# A nanobody against a tail assembly chaperone

The target is a tail assembly chaperone, or possibly one domain of it. Its site is largely helical, with a stretch of loop, and the binder is a 118-residue nanobody.

Target sequence: MTNNVFTLQALREETKKQFEPFAIKLSDGSQCELKSTLRLSKEDRKTVKDSIDALSKMDYEDDSPEGLDKVVEIISKIFYAVADKPAKLLSDLHDDDKHIQVALMTKVLNAWIEDTEAGEA

Starting binder sequence: ELQLVESGGGLVQAGGSLTVSCAASGRGFSTYNLGWSRQAPGKERELVAVIRRDGGTKYADTVKGRFTISRDNAKNTLYLQMNSLKPEDTAMYYCAAFLVSPGKPGFWGQGTQVTVSG

Modelled complex:
Amino acid sequence: MTNNVFTLQALREETKKQFEPFAIKLSDGSQCELKSTLRLSKEDRKTVKDSIDALSKMDYEDDSPEGLDKVVEIISKIFYAVADKPAKLLSDLHDDDKHIQVALMTKVLNAWIEDTEAGEA
Amino acid sequence: ELQLVESGGGLVQAGGSLTVSCAASGRGFSTYNLGWSRQAPGKERELVAVIRRDGGTKYADTVKGRFTISRDNAKNTLYLQMNSLKPEDTAMYYCAAFLVSPGKPGFWGQGTQVTVSG
Repeated sequence: MTNNVFTLQALREETKKQFEPFAIKLSDGSQCELKSTLRLSKEDRKTVKDSIDALSKMDYEDDSPEGLDKVVEIISKIFYAVADKPAKLLSDLHDDDKHIQVALMTKVLNAWIEDTEAGEA
Repeated sequence: ELQLVESGGGLVQAGGSLTVSCAASGRGFSTYNLGWSRQAPGKERELVAVIRRDGGTKYADTVKGRFTISRDNAKNTLYLQMNSLKPEDTAMYYCAAFLVSPGKPGFWGQGTQVTVSG
């Protein structure tokens, strides 16, 4: 029994969780897995970093159809870099109302960011 | 989940100054744009100030030149320095974190009350 010192077993388990993917169940019952940033290639990591930066620089007051389309485009690039089934994921997140589509895509992105950032501690 | 808690509100005389703070717990604070909104009784919530993850700022015309937003990513804290306060600044002040739009923030705090008398 450990008292006031980390065990190697506990450190190993904590470390392995940081590499685990974020999983979301799709409408057809299958799972889509989004990789931890620790498992991304250098190219995919750069794509994600550049895309998040681009998203954060957009005019936050712009909810025009063109502005919403750009948000969909940027988040889609992220999903293609990190998801094992990006096309199916995007199909499930689609909505004819672009505000709903952006909201759904943003919710998935936020959940993945929180999971990935927790792994980087 | 990123959680936000505001503090520093209170009663202040017109013409005075006050700083409100927003402490974040959880991870990912530095990834988000941050903002302050306020809501006076009987009015709709108003976006007051935004600071982007790269440090860029934007202010509502009603507070430009009087309010300063800042963030400290090392402390996971957002600030709003309010100078030359007016009775019409009286409101509940809320912090928010978002990637896309303040109207669709990922996270909101519970608010801190600022009351300006005189």

Numbering runs sequentially along each chain, with no antibody scheme. The target's site includes a helical patch from I52 to K57, a loop carrying M58, Y60 and D63, and further helical surfaces around V71 and from A103 to A118. The binder meets it mainly through three loops, CDR1, CDR2 and CDR3.

All structures and effects described here are computed predictions, plausible but untested by experiment. Each design edits the best binder so far, called the incumbent, and is compared with it.

## CDR3 and its neighbours

How would you characterise the outcome of G56S with V100A? Predicted binding improves. In CDR3, binder V100 rests against target L55 and V71, while the smaller alanine touches only L55. Binder position 56, in CDR2, makes no lasting contact as either glycine or serine. A smaller residue at 100 may let CDR3 settle more comfortably, though this pair cannot separate the edits. Both carry forward in the new incumbent.

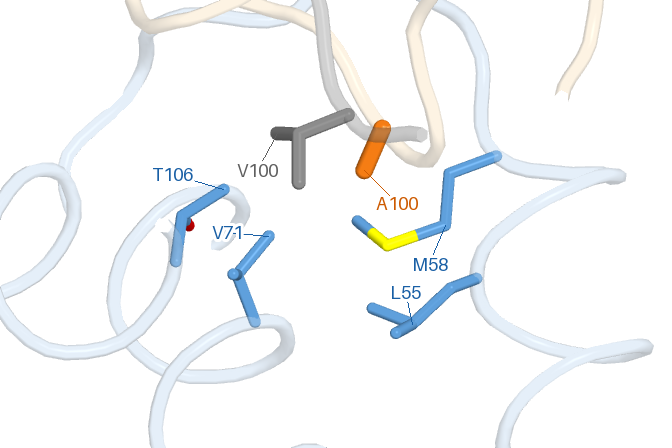
V100A is shown with the old side chain in gray, the new one in orange, and target L55, M58, V71 and T106 in blue. These views use one predicted model apiece and draw its polar contacts as dashes; the description keeps to bonds found in a majority of the models.

What's the verdict on F98L with S101R? Unfavourable, with far weaker predicted binding. In the incumbent, both CDR3 residues lie against target Y60, and binder S101 also hydrogen-bonds to its backbone. The edited binder cannot be placed reliably. Losing a flat ring beside the tyrosine could be responsible, as could putting a long, charged arginine where a small serine fits.

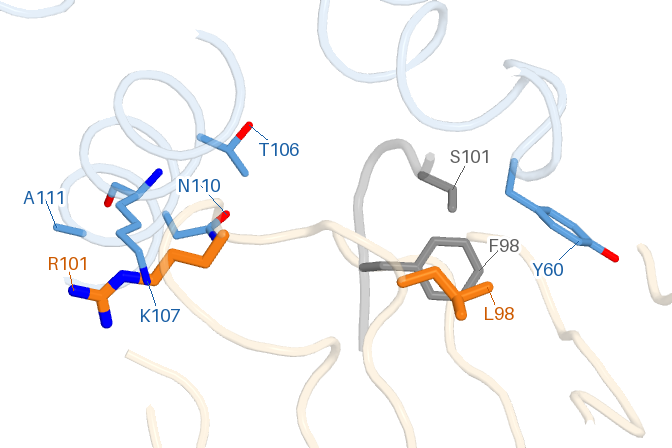
F98L and S101R are laid onto the earlier design's pose, with target Y60, T106, K107 and N110.

What impact do N33D and L99V have on binding strength? It is expected to fall sharply. Binder N33, in CDR1, touches target S56 and hydrogen-bonds to its backbone, while binder L99, in CDR3, meets target L109. No dependable arrangement emerges after the edits. Aspartate lacks asparagine's hydrogen-bond donor and valine has less reach than leucine, so either could be at fault.

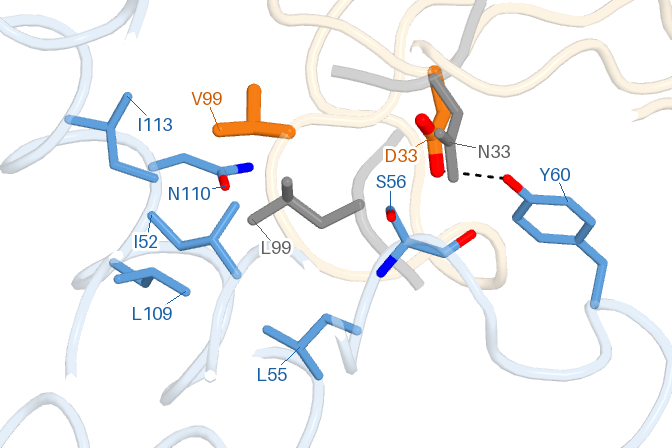
N33D and L99V appear with target L55, S56, Y60 and L109.

How does binding fare with S101G and G103R, both in CDR3? It is predicted to be badly impaired. Glycine gives up the serine's packing and backbone hydrogen bond at target Y60. Binder position 103, previously without a stable contact, forms a salt bridge to target D63, and binder P105 gains contact with target K107. The new interactions apparently fail to offset the losses, or arginine costs the loop a shape that glycine allows.

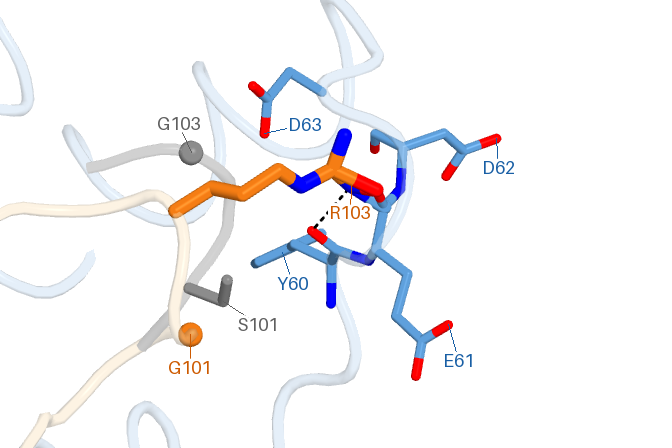
S101G and G103R are shown with target Y60, E61, D62 and D63.

What's the verdict on F98R alone? Unfavourable: modelled binding is much weaker. The binder's phenylalanine lies against target Y60, and with arginine there the complex becomes uncertain. Because this edit stands alone, it suggests that a flexible, charged chain is a poor substitute for the nonpolar ring.

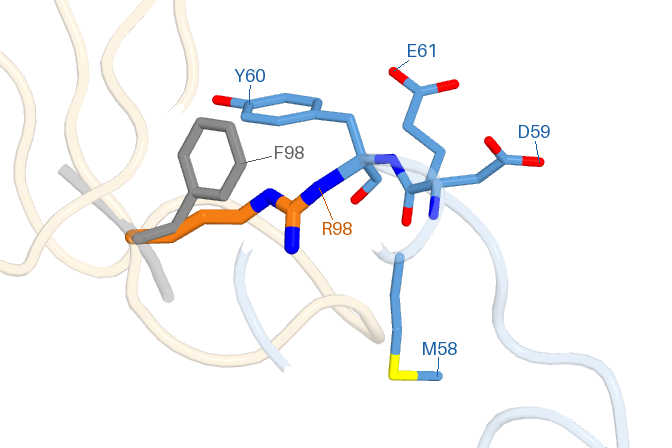
F98R appears with target M58, D59, Y60 and E61.

## Around target Y60 and I113

How do R52H and S101M affect binding strength? Predicted strength drops steeply. Binder R52, in CDR2, hydrogen-bonds to the backbone of target S56 and leans on target Y60, which binder S101 also holds. The new design has no trustworthy placement. Histidine may be too short to replace arginine, and methionine has no hydroxyl to replace serine's, but their effects cannot be told apart.

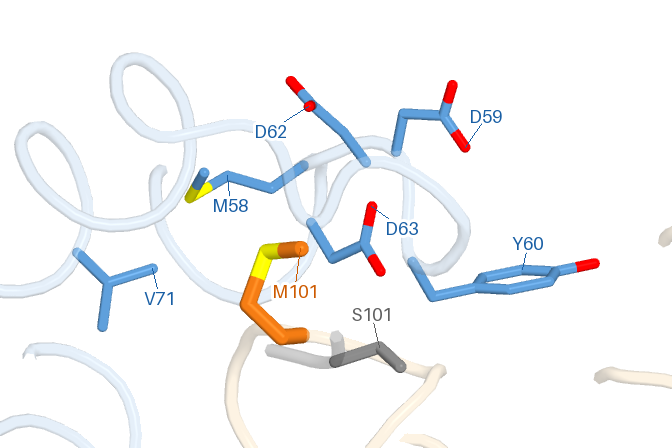
S101M is laid onto the earlier design's pose, with target M58, Y60, D63 and V71.

How would you describe the outcome of T31F with V50Y? Computed binding is severely impaired. In CDR1, binder T31 touches target I52 and I113 and hydrogen-bonds to target E117. In CDR2, binder V50 sits against target Y60. Both edits put large rings in place of compact side chains, and the resulting contacts cannot be read with confidence. Crowding is a plausible cause, as is the loss of threonine's hydroxyl.

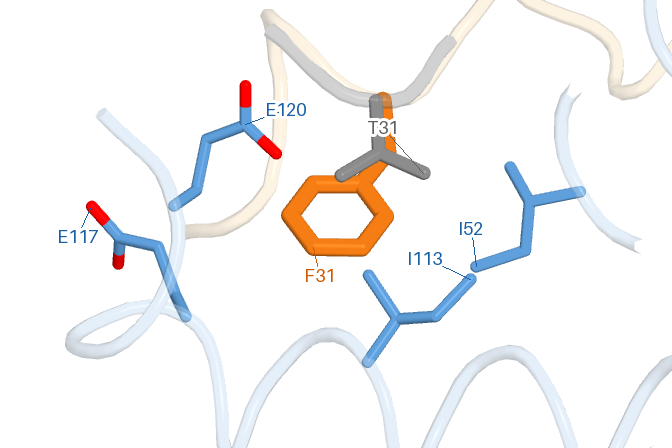
T31F is shown with target I52, I113, E117 and E120.

What's the verdict on R52Q with F98Y? Unfavourable, with far weaker binding expected. Both original residues touch target Y60, and the arginine also reaches the backbone of target S56. Their replacements leave the binding geometry unresolved. Glutamine is shorter and uncharged, while tyrosine keeps the ring but adds a hydroxyl that needs room. This pair does not reveal whether either would be tolerated alone.

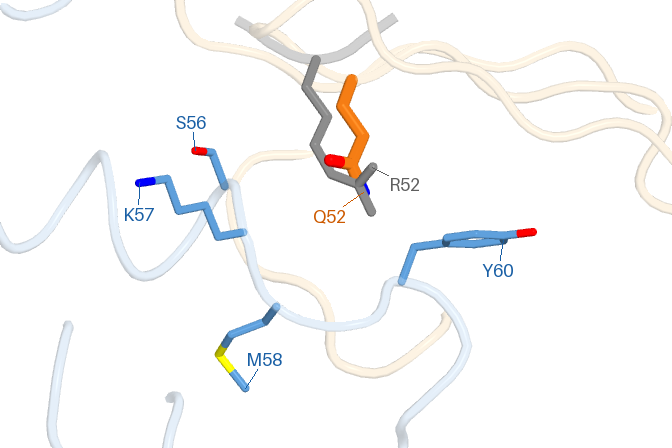
R52Q appears with target S56, K57, M58 and Y60.

What does Y32I do to binding strength? It greatly reduces it in the prediction. Binder Y32, in CDR1, lies against target N110 and I113 and hydrogen-bonds to the asparagine. With isoleucine, no convincing complex appears. Tyrosine probably suits this partly polar surface by offering both a broad ring and a hydroxyl, neither of which isoleucine has.

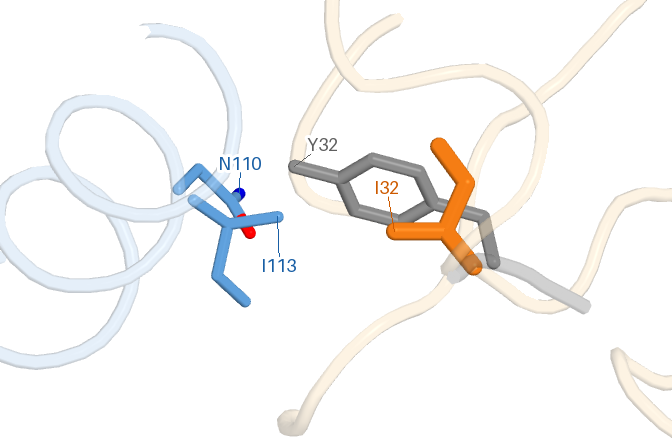
Y32I is shown with target N110 and I113.

How does binding fare with A100L and P102H? It is predicted to be much worse. In the incumbent's CDR3, A100 touches target L55 and P102 touches target D63. Where the new side chains would sit is unclear. Leucine may overfill a tight space, and replacing proline may relax a useful bend in the loop, so neither edit can take the blame alone.

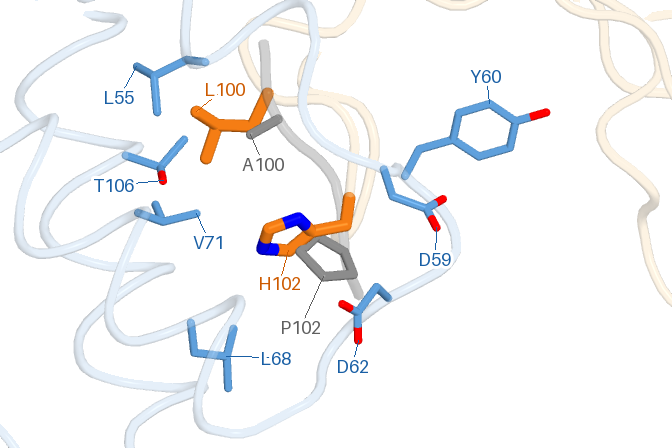
A100L and P102H appear with target L55, Y60, L68 and V71.

## The target helix from N110 to E117

What's the verdict on F107Y? Favourable: predicted binding improves. Binder F107, in CDR3, rests on target N110. Tyrosine keeps that contact and adds both packing and a hydrogen bond with target E114. Nearby, binder Y32 gains a hydrogen bond to the same glutamate and loses contact with target I113, while binder E1 loses its backbone hydrogen bond to the glutamate. The likely benefit is a hydroxyl that finds a partner while the ring keeps its place. This design becomes the incumbent.

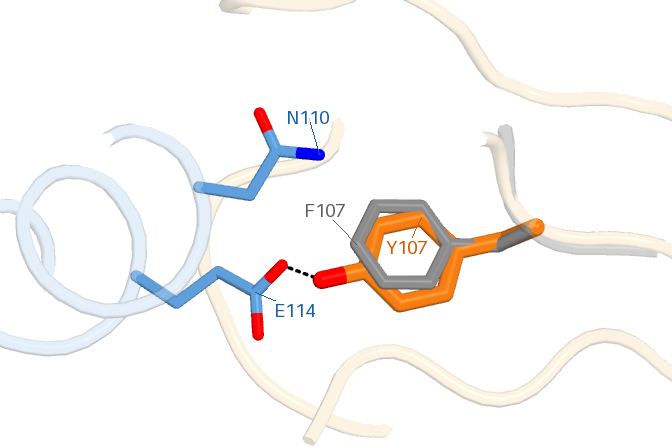
F107Y is shown with target N110 and E114.

What impact does T31S have on binding strength? Modelled strength decreases sharply. In the current incumbent, binder T31 touches target I113 and hydrogen-bonds to target E117. Serine keeps the hydroxyl, yet the design finds no reliable fit. This points to threonine's methyl group, which may supply nonpolar contact or hold the hydroxyl in a useful orientation.

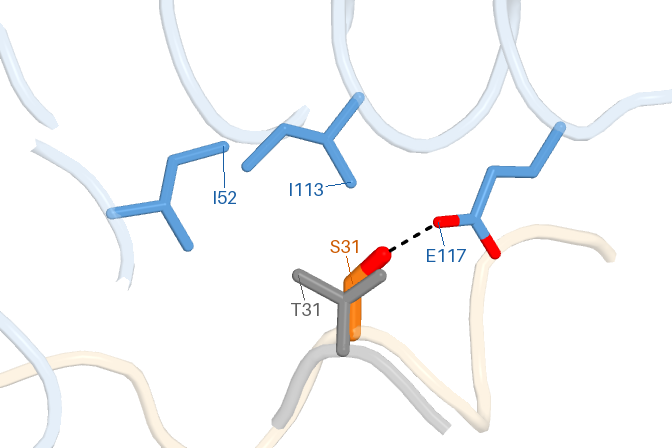
T31S appears with target I52, I113 and E117.

## CDR3 beside target L55 and Y60

How would you characterise the outcome of A100V? Predicted binding is strongly impaired. Binder A100 only grazes target L55 and V71, whereas valine makes firmer contact with V71. The contacts alone do not explain the loss, though extra bulk might displace the rest of the loop. This single edit supports V100A as a source of the earlier gain, leaving the contribution of G56S unknown.

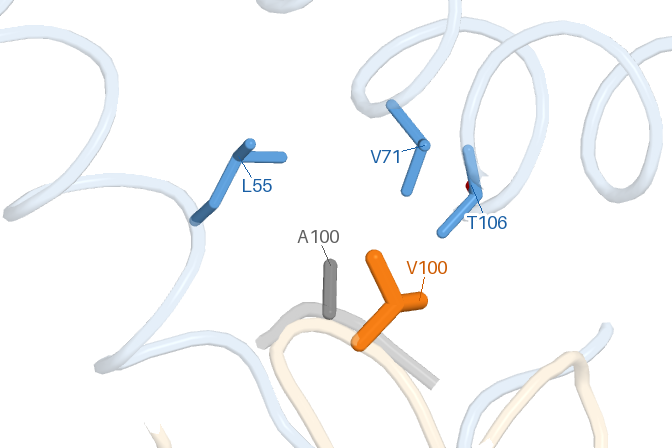
A100V is shown with target L55, V71 and T106.

What's the verdict on L99I? Unfavourable, with much weaker computed binding. Binder L99 now nestles among target L55, S56 and L109, and the isoleucine design cannot be positioned with any assurance. The two residues are equal in size and similarly nonpolar, but isoleucine branches closer to the backbone. Shape therefore seems to matter, which also fits the result for the pair containing L99V.

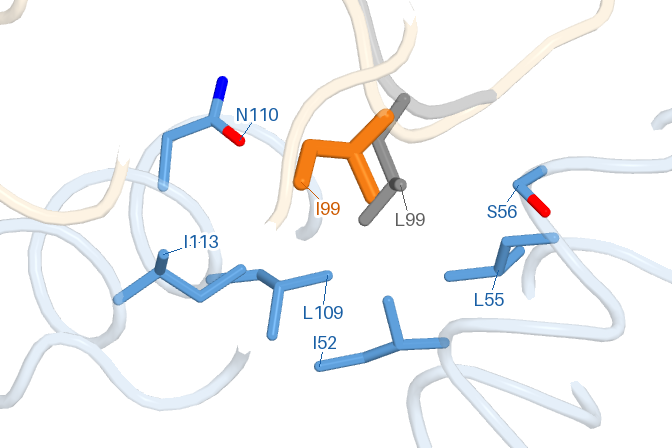
L99I appears with target I52, L55, S56 and L109.

How do R52Y and L99Y affect binding strength? A large decrease is predicted. In this incumbent, binder R52 hydrogen-bonds to the backbones of target S56 and M58, while binder L99 sits between target L55, S56 and L109. The two tyrosines yield no clear binding mode. A rigid ring may be unable to reproduce arginine's hydrogen bonds, or may be too large for leucine's space.

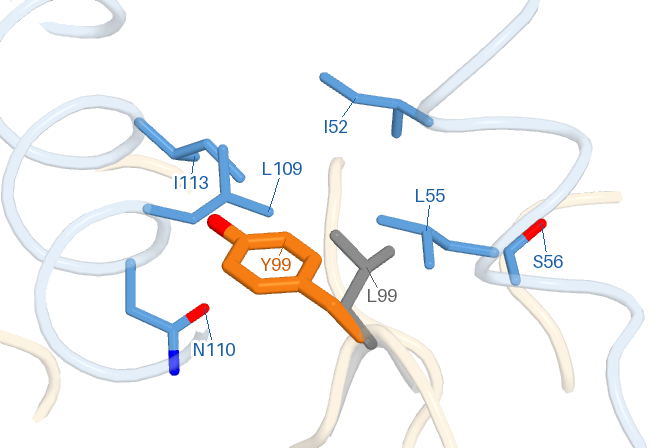
L99Y is laid onto the earlier design's pose, with target L55, S56, L109 and I113.

How does binding fare with F98T? It is expected to be far weaker. Threonine replaces the ring that meets target Y60, and the binder's position becomes doubtful. A short, polar side chain probably cannot cover the same surface. Together with F98R, this suggests that phenylalanine's particular fit is important.

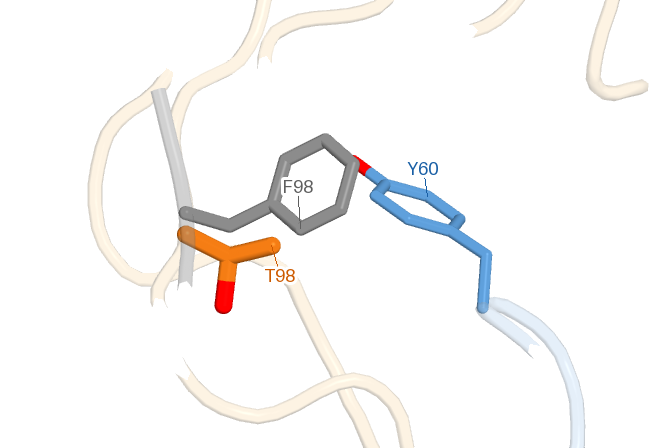
F98T is shown with target Y60.

## The whole interface

The best design overall carries G56S, V100A and F107Y. It is predicted to bind far better than the start, with moderate confidence in the modelled interface.

Final binder sequence: ELQLVESGGGLVQAGGSLTVSCAASGRGFSTYNLGWSRQAPGKERELVAVIRRDGSTKYADTVKGRFTISRDNAKNTLYLQMNSLKPEDTAMYYCAAFLASPGKPGYWGQGTQVTVSG

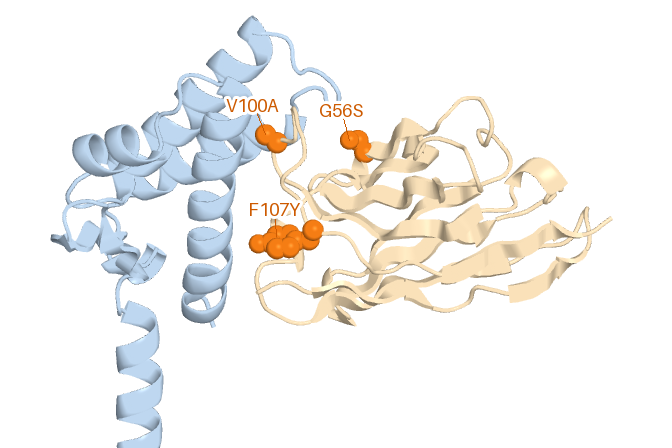
The final complex is shown with the target in pale blue, the binder in pale orange, and side chains that differ from the start as orange spheres.

Around target Y60, the predictions favour phenylalanine at binder position 98. They are also consistent with keeping a small serine at 101, and hydrogen-bond donors, binder N33 and R52, facing the target backbone around S56. Those three are edited only in pairs, so their individual importance is less certain. Near target L55, V71 and L109, the preference is for leucine at binder position 99 and a small alanine at 100.

Along the target helix from N110 to E117, the predictions favour side chains that combine packing with a hydrogen bond: threonine at binder position 31 and tyrosines at 32 and 107. Binder R27 also lies along this helix, and binder R53 forms a salt bridge with target D53, though neither is varied.

The predictions argue against extra bulk at binder position 100, branching next to the backbone at 99, removing the rings at 32 or 98, and trimming the methyl group at 31. They favour preserving these close fits and adding a polar group where the target already offers it a partner.